Variants of a minibinder against an AsnC family transcriptional regulator

Target, an AsnC family regulator from the TACK group: MVDVAIKAYVLFKVSSGAERELCRKISNLDEVLEASVIYGEYDLIAKVKVGDLPELETFLTEKMRTLPSVILTSTMIVAREYKGKSERNRMNTVNTKEKT

Starting binder, 78 residues: PNRALVAALAARYANGGGDLLEFYMIPFEYFRDVLGPDLSDDEALRYLADFARRRISPDKRFEVDDHGDYAVLVIRAR

Here is the predicted structure of the unmutated complex.
Amino acid sequence: MVDVAIKAYVLFKVSSGAERELCRKISNLDEVLEASVIYGEYDLIAKVKVGDLPELETFLTEKMRTLPSVILTSTMIVAREYKGKSERNRMNTVNTKEKT
Amino acid sequence: PNRALVAALAARYANGGGDLLEFYMIPFEYFRDVLGPDLSDDEALRYLADFARRRISPDKRFEVDDHGDYAVLVIRAR
């Protein structure tokens, strides 16, 4: 196994009315980098980080699909990631203040 | 991510029978990064099927599809 973390986007379809509470619960999981309520055919999206594919399967099975109100998940493993300009600037800031 | 693509795949797999529970879209590039740069798509699909056979609960069923640039692992209730 190559020591390369896996990132994935997980889309959720959930029972009507459960979106905000479930999103809040998902955002508190250690593996979750961010979670959002969205419009369209899916109700939530989460970006997650785990060590490898077995860890991803375990995380989804034990921590996400066991959450109440989850009907369907669709998981897209990230092939390549480029950080946006704004995020690169935040990560480059160390102990010094930005001009704001 | 491409939500329209994901929604279209979900609709297609929902029409395949059984209760669709989840699917994974896994770039073949991921398998080559992990298992070796010369890994063929067919070898990656076999690895993914073996992975699913070992890890998916016996009360579920799965299939593995080739979508060109990525593999899809589909999981349904029996």
């Amino acid at each position: 196994m190559v020591d390369v973390a896996i990132k994935a986007y997980v889309l959720f379809k959930v029972s009507s009315g459960a979106e905000r509470e479930l999103c809040r619960k998902i955002s508190n999981l250690d593996e979750v980098l961010e979670a959002s309520v969205i419009y369209g055919e899916y109700d939530l999206i989460a970006k997650v980080k785990v060590g490898d594919l077995p860890e991803l399967e375990t995380f989804l099975t034990e921590k996400m699909r066991t959450l109440p109100s989850v009907i369907l998940t669709s998981t897209m493993i990230v092939a390549r990631e480029y950080k946006g300009k704004s995020e690169r600037n935040r990560m480059n800031t160390v102990n010094t203040k930005e001009k704001t | 991510p491409n939500r329209a693509l994901v929604a279209a795949l979900a609709a297609r797999y929902a029409n395949g029978g059984g209760d669709l529970l989840e699917f994974y879209m896994i770039p073949f590039e991921y398998f080559r990064d992990v298992l070796g740069p010369d890994l063929s798509d067919d070898e990656a699909l076999r690895y993914l099927a073996d992975f699913a056979r070992r890890r998916i609960s016996p009360d579920k069923r799965f299939e593995v599809d080739d979508h060109g640039d990525y593999a899809v692992l589909v999981i349904r209730a029996r």

The site centred on target strand residues Thr73 to Ile77, which paired through backbone hydrogen bonds with the binder's first strand at Leu21, Phe23 and Met25. On one side of this pairing, the binder's N-terminus and first helix covered a largely hydrophobic patch of target Tyr9, Leu11, Tyr42, Ile45 and Met76. On the other, binder Tyr24, Ile26, Tyr30, Phe51 and Arg55 met the target's helical stretch from Leu53 to Leu60.

All structures and outcomes described here are computed predictions that have not been verified by measurement. Each round was built on and compared with the current lead, initially the starting binder.

1. Predicted binding after R3L/L21Q was far worse than that of the current lead. Binder Arg3 had rested against target Leu11, and binder Leu21 had paired with the backbone of target Thr73. The variant could not be placed reliably on the target, so its contacts were unknown. Glutamine can make the same backbone bonds as leucine, so the old pairing alone did not explain the loss.

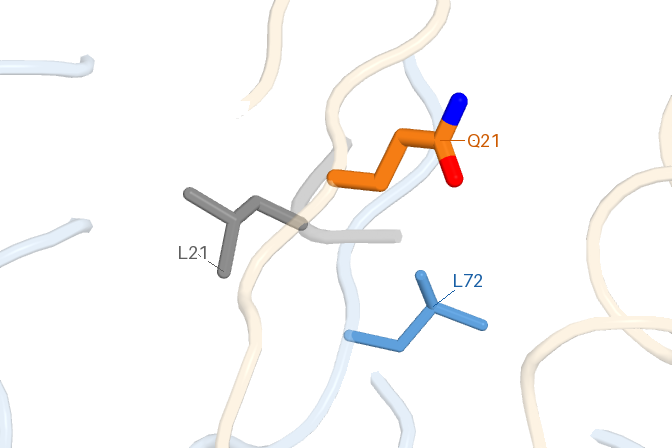
L21Q beside target Leu72, with the old side chain in gray, the new one in orange and the target in blue. Each close-up shows one of several predicted models, with close polar atoms joined by dashes; the description keeps to bonds found in a majority of the models.

2. E22D/P27G versus the current lead: much weaker, as modelled. Binder Glu22 had formed a salt bridge with target Arg65, while binder Pro27 had lain against target Ile77 and Ala79. No dependable complex emerged. Aspartate has a shorter reach, and glycine gives up proline's ring and rigidity, so either change could have loosened the pairing strand.

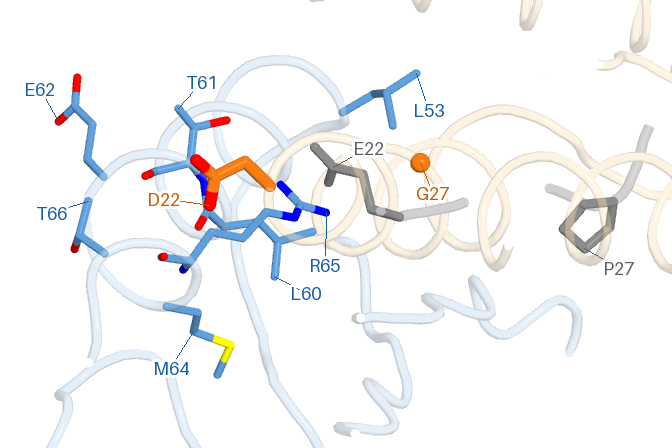
E22D/P27G laid onto the earlier design's pose, with target residues including Leu53, Leu60 and Arg65.

3. On a quick pass, M25E/R55M seemed to hurt predicted binding severely, and left the binder's position uncertain. Binder Met25 had packed against target Met76, a nonpolar setting probably ill suited to a carboxylate. Binder Arg55 had made a salt bridge to target Glu57 and hydrogen bonds to target Thr58 and the Pro54 backbone, which a methionine side chain could not supply.

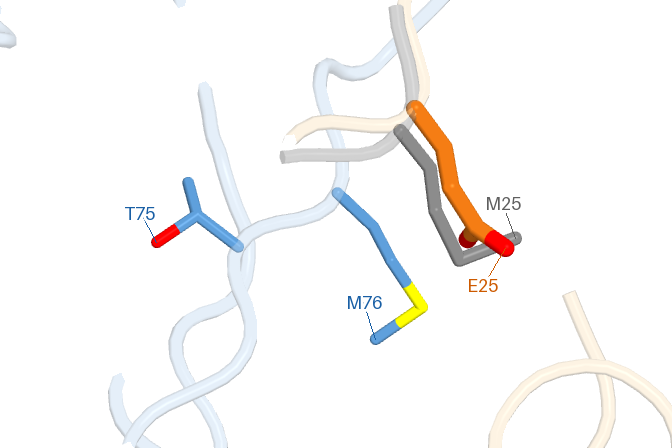
M25E with target Thr75 and Met76.

4. The computed binding verdict on E22I/M25N: greatly worsened. No trustworthy arrangement of the chains was found. Isoleucine removed the charge that had paired with target Arg65, and asparagine put a short polar group where methionine had met target Met76. Either could have been responsible.

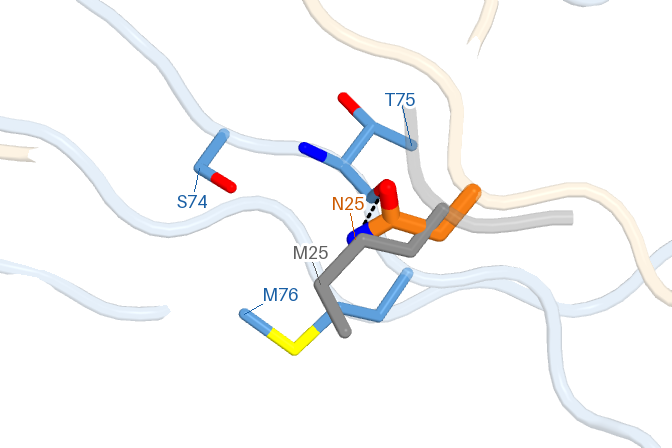
M25N with target Ser74, Thr75 and Met76.

5. Binding to the target after R3F/P27M was tentatively predicted to be much reduced. The old side chains had touched target Leu11 (from binder Arg3) and target Ile77 and Ala79 (from binder Pro27), but the new ones could not be located with confidence. Flexible methionine may have been a poor substitute for proline at the strand's end, though this round did not separate the changes.

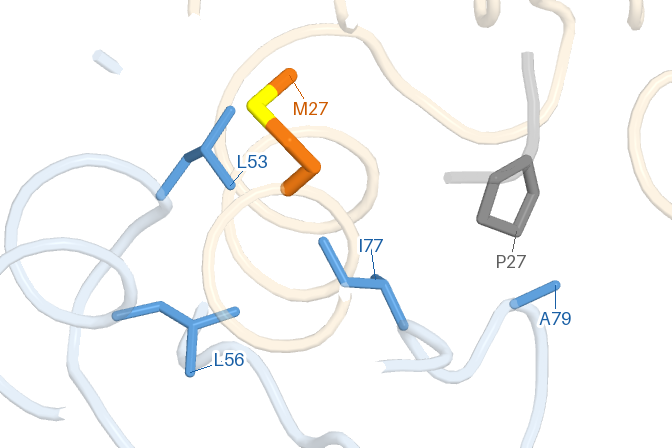
P27M laid onto the earlier design's pose, with target Leu53, Leu56, Ile77 and Ala79.

6. With R3F/F23I engineered in, the binder was predicted to be a far tighter partner, and it became the current lead. Binder Phe3 kept arginine's contact with target Leu11 and also reached Ile38 and Ile45, an aliphatic patch that plausibly suited a nonpolar ring better than a charged group. Binder Ile23 preserved the strand pairing and the contact with target Ser74; its branched side chain generally favors strands. Packing was lost between binder Ala7 and target Glu41, and between binder Glu22 and target Thr73. Neither change could be credited alone, but the result pointed to P27M as the likelier problem in round 5.

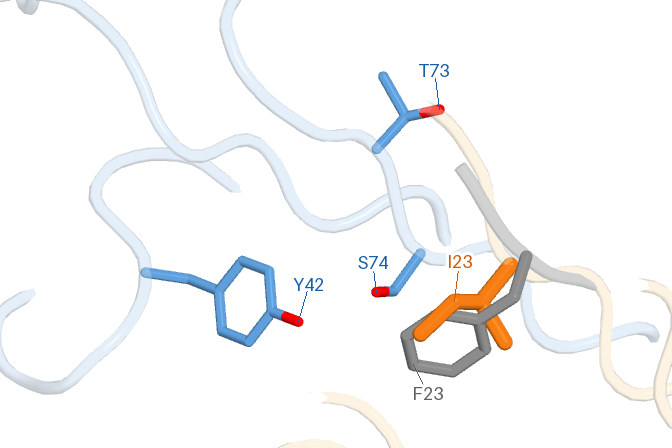
F23I with target Tyr42, Thr73 and Ser74.

7. Modelled binding after L20W/Y24N was far worse than that of the current lead, with no convincing bound arrangement. Binder Leu20 had leaned on target Leu72, and binder Tyr24 on target Leu60 and Thr75. Asparagine was probably too small and polar to replace the ring, and tryptophan may have crowded the loop.

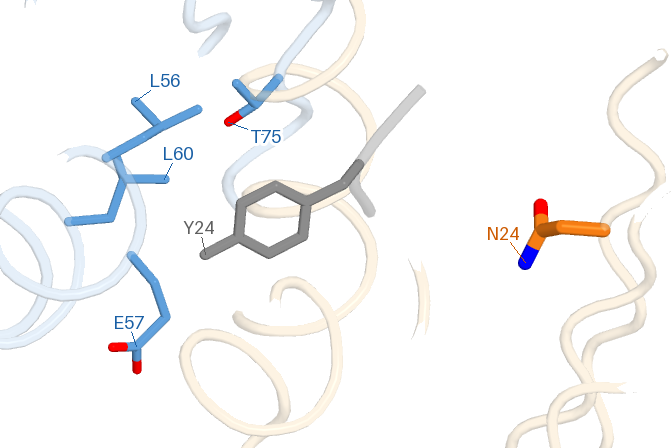
Y24N laid onto the earlier design's pose, with target Leu56, Glu57, Leu60 and Thr75.

8. P1F/F51L versus the current lead: weaker in prediction. Binder Pro1 had nestled among target Tyr9, Ile45 and Met76, whereas the larger Phe1 reached only Met76. Binder Leu51 held on to target Leu53 and Pro54, but both it and binder Arg55 lacked the earlier packing against target Glu57. Added contacts from binder Ala7 to target Glu41 and binder Leu21 to target Arg65 apparently did not compensate.

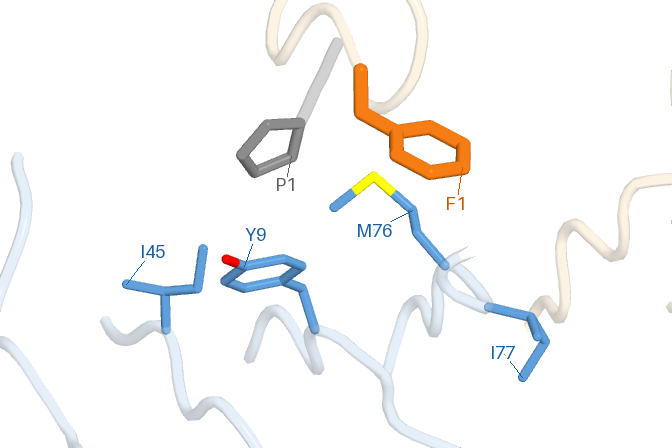
P1F with target Tyr9, Ile45, Met76 and Ile77.

9. At first pass, E22Y/E29D seemed to hurt computed binding badly. Binder Glu22 and Glu29 had formed salt bridges with target Arg65 and Arg80, respectively. Tyrosine removed the first charge and aspartate shortened the reach of the second. This was a plausible cause, but there was no reliable complex in which to check it.

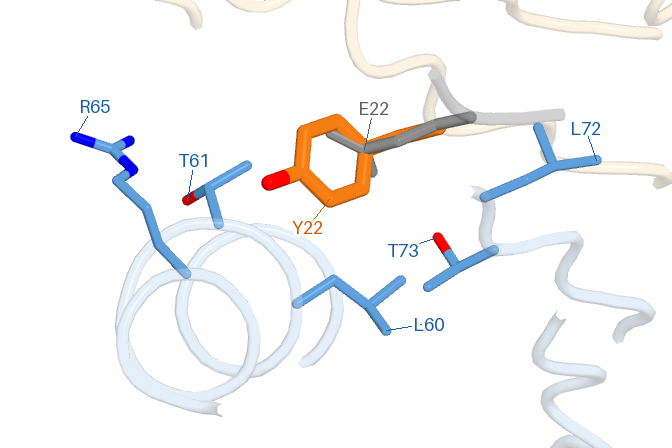
E22Y with target Leu60, Thr61, Arg65, Leu72 and Thr73.

10. The predicted binding verdict on N2M/P27I: sharply worsened, with the binder's placement unresolved. Binder Asn2 had only grazed target Met76, whereas binder Pro27 had sat against target Ile77 and Ala79. Glycine, methionine and isoleucine at position 27 had now all accompanied large losses, suggesting that proline's shape mattered, although each came with another change.

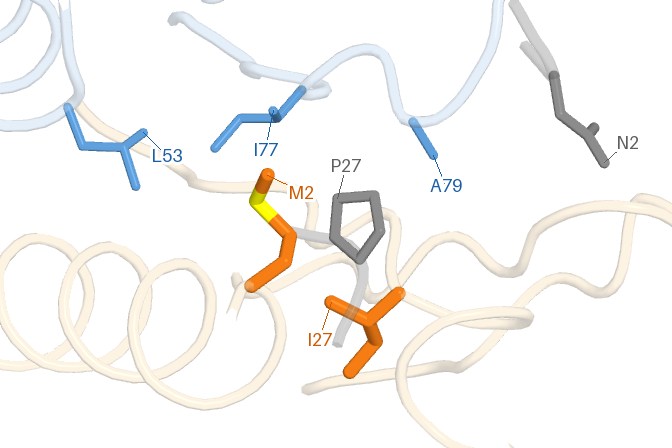
P27I/N2M with target Leu53, Ile77 and Ala79.

11. Expected binding to the target after V6H/F51R was, tentatively, much reduced. Binder His6 gave up valine's contact with target Tyr42, kept Leu11 and Met76, and reached Ser74 and Thr75, hydrogen bonding to the serine. Binder Arg51 gained a salt bridge to target Glu57 but lost Leu53. Binder Arg55 also let go of target Pro54, as binder Pro1 did of target Met76. The new polar bonds seemed a poor exchange for the lost packing.

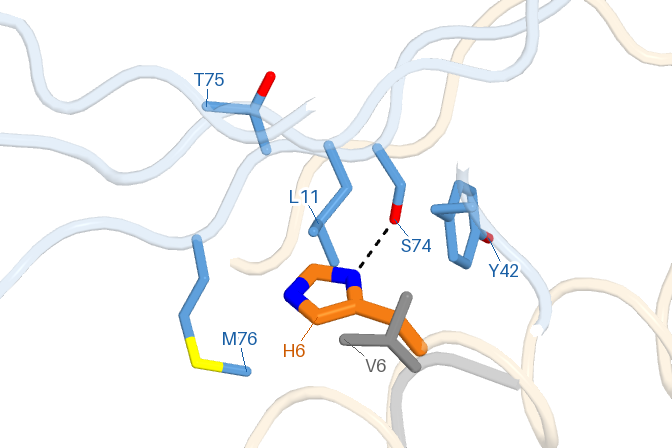
V6H with target Leu11, Tyr42, Ser74, Thr75 and Met76.

12. With P1Q/E22D built in, the binder was modelled as a looser partner. Binder Gln1 made no lasting contact, abandoning proline's place against target Tyr9, Ile45 and Met76, although binder Phe3 picked up Met76. Binder Asp22 still touched target Arg65 but traded the salt bridge for a hydrogen bond to target Thr73. Both losses may have contributed.

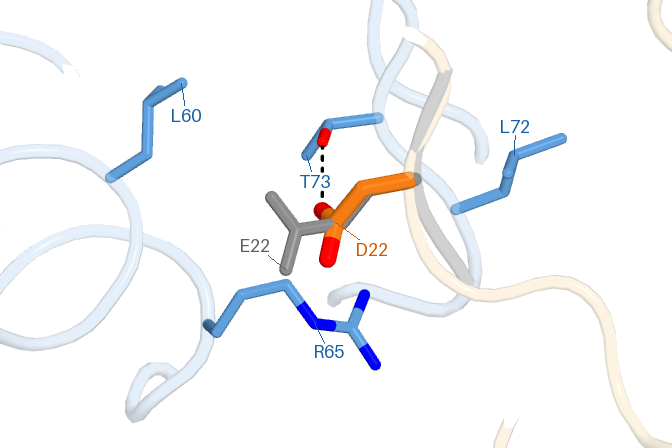
E22D with target Leu60, Arg65, Leu72 and Thr73.

13. Predicted binding after V6A/L21V was better than that of the current lead, and both changes were carried forward. Binder Ala6 lost valine's contacts with target Leu11 and Met76, but stayed against Tyr42 and added a hydrogen bond to it through its own backbone. Binder Ala7 regained target Glu41. Binder Val21 kept the pairing with target Thr73, and its backbone gained a hydrogen bond to target Arg65. The smaller residue at position 6 may have let the helix settle closer, though its effect was not isolated.

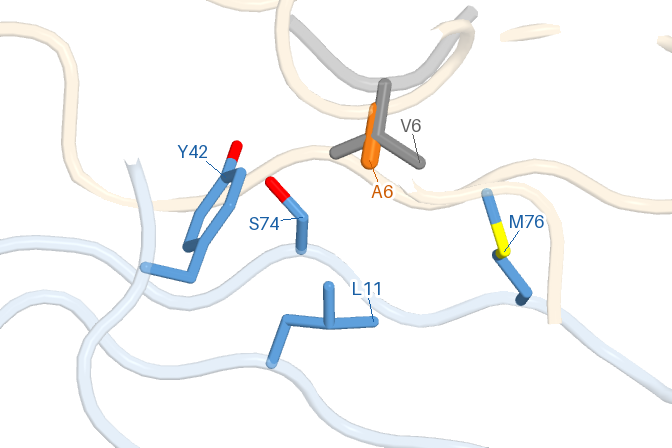
V6A with target Leu11, Tyr42, Ser74 and Met76.

14. V21L/E63R versus the current lead: stronger, as computed, and this variant took over. The restored binder Leu21 kept the backbone bonds to target Arg65 and Thr73, so these did not require valine. Binder position 63, on the second strand, had no persistent target contact as either glutamate or arginine. The contacts did not explain the gain.

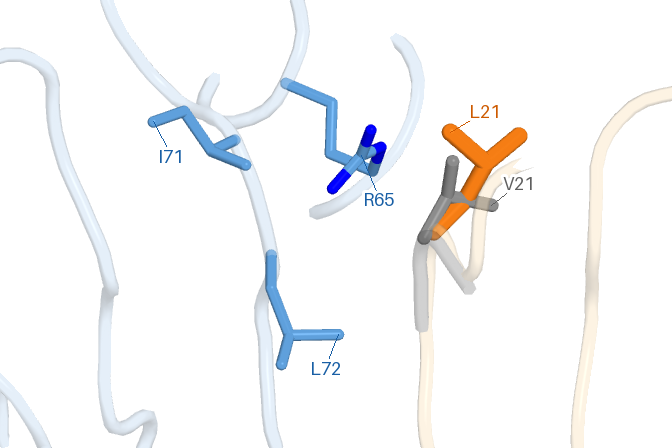
V21L with target Arg65, Ile71 and Leu72.

15. On a quick pass, Y24F/M25Q seemed to hurt modelled binding greatly. Without the hydroxyl, binder Phe24 kept target Leu60 and Thr75 but no longer reached Leu56. Binder Gln25 retained methionine's backbone pairing and its contact with target Met76. The shorter aromatic side chain, or a polar amide against a nonpolar neighbor, could have accounted for the drop.

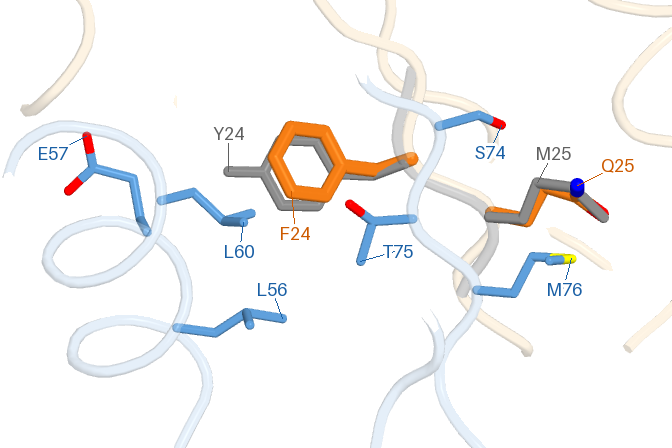
M25Q/Y24F with target residues including Leu56, Leu60, Thr75 and Met76.

16. The computed binding verdict on F3Y/A7K: worsened. Binder Tyr3 kept target Leu11, touched Tyr42 and hydrogen bonded to the backbones of Glu41 and Tyr42, but left Ile38 and Ile45. Satisfying the hydroxyl may have drawn the ring off that hydrophobic patch. Binder Lys7 touched target Glu41 as alanine had, forming no salt bridge despite the opposite charges.

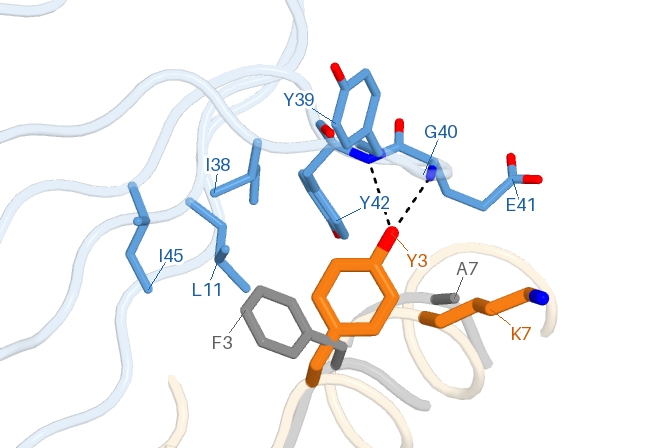
F3Y/A7K with target residues including Leu11, Ile38, Glu41, Tyr42 and Ile45.

17. Binding to the target after F31R/F51V was tentatively predicted to fall steeply, and no credible docked structure resulted. Binder Phe31 had only brushed target Leu53, while binder Phe51 had covered target Leu53, Pro54 and Glu57. Valine probably could not span that surface, and replacing both rings may also have disturbed the binder's own core.

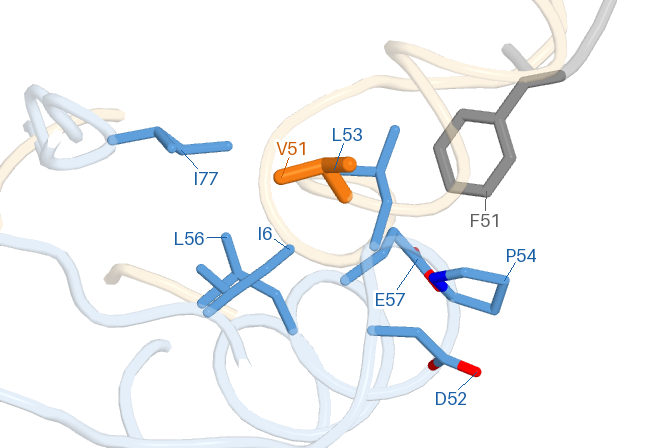
F51V laid onto the earlier design's pose, with target residues including Leu53, Pro54 and Glu57.

18. With P1A/L20A engineered in, the binder was expected to be a far looser partner. Binder Ala1 held none of proline's contacts, and binder Ala20 merely skimmed target Ile71 and Leu72, where leucine had packed against Leu72. The first helix appeared to shift: binder Phe3 lost target Leu11 and Ile38, binder Ala6 gained target Met76, and the backbone hydrogen bond to target Tyr42 passed from binder Ala6 to Ala10. Trimming these side chains thus seemed to unsettle contacts beyond their own.

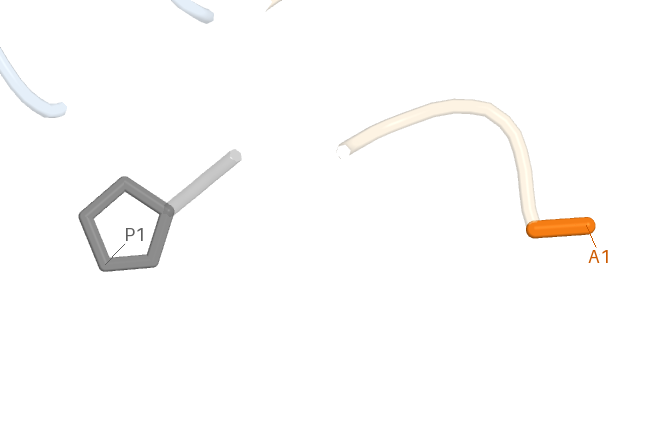
P1A with the old binder laid onto the new pose and no target residue near enough to draw.

19. Predicted binding after P1M/Y24F was far worse than that of the current lead. Binder Met1 reached target Tyr9 and Met76 but not Ile45, and binder Phe24 again missed target Leu56. Binder Phe3 exchanged target Ile38 for Met76, and binder Arg55 stopped packing against target Glu57. Both Y24F variants fared badly, hinting at a role for the hydroxyl, but every replacement of Pro1 had also accompanied a loss.

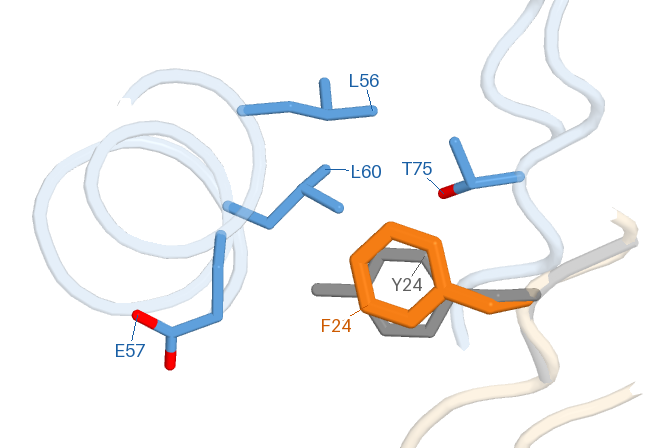
Y24F with target Leu56, Glu57, Leu60 and Thr75.

The best design overall was the lead from round 14, predicted to bind far better than the start. It carried R3F/V6A/F23I/E63R, with position 21 back at leucine.

Final binder: PNFALAAALAARYANGGGDLLEIYMIPFEYFRDVLGPDLSDDEALRYLADFARRRISPDKRFRVDDHGDYAVLVIRAR

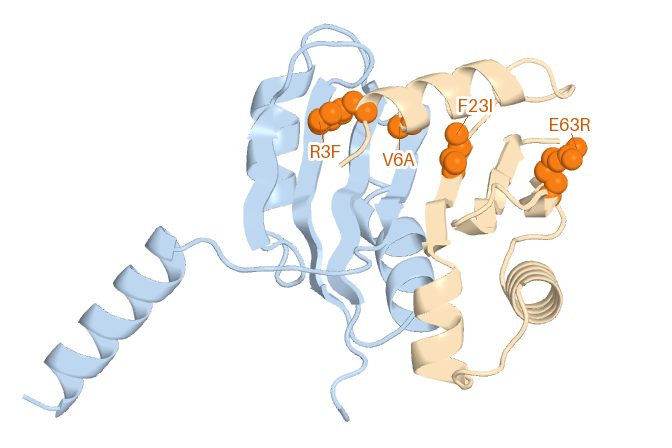
The whole final complex, with the target in pale blue, the binder in pale orange and side chains that differ from the start as orange spheres.

The predictions favored a binder whose positions 21, 23 and 25 paired with the backbone of target Thr73, Thr75 and Ile77. Because changes came in pairs, individual side-chain preferences remained inferences. The favored strand had leucine or valine at 21, isoleucine at 23 and methionine at 25, with Leu20 against target Leu72, Glu22 reaching target Arg65, Tyr24 spanning target Leu56 and Leu60, and Pro27 against target Ile77 and Ala79.

Over the target's sheet, the predictions favored proline at binder position 1, a nonpolar aromatic ring at 3 for target Leu11, Ile38 and Ile45, and a small residue at 6 beside target Tyr42. On the helical side, binder Ile26, Tyr30 and Phe51 supplied bulky packing around target Leu53. Binder Arg55 and Glu29 matched the charges of target Glu57 and Arg80. The predictions argued against replacing Pro1 or Pro27, putting polar residues at 25, shrinking the aromatics at 24 or 51, giving up the existing salt bridges, or adding polar bonds at the expense of hydrophobic packing.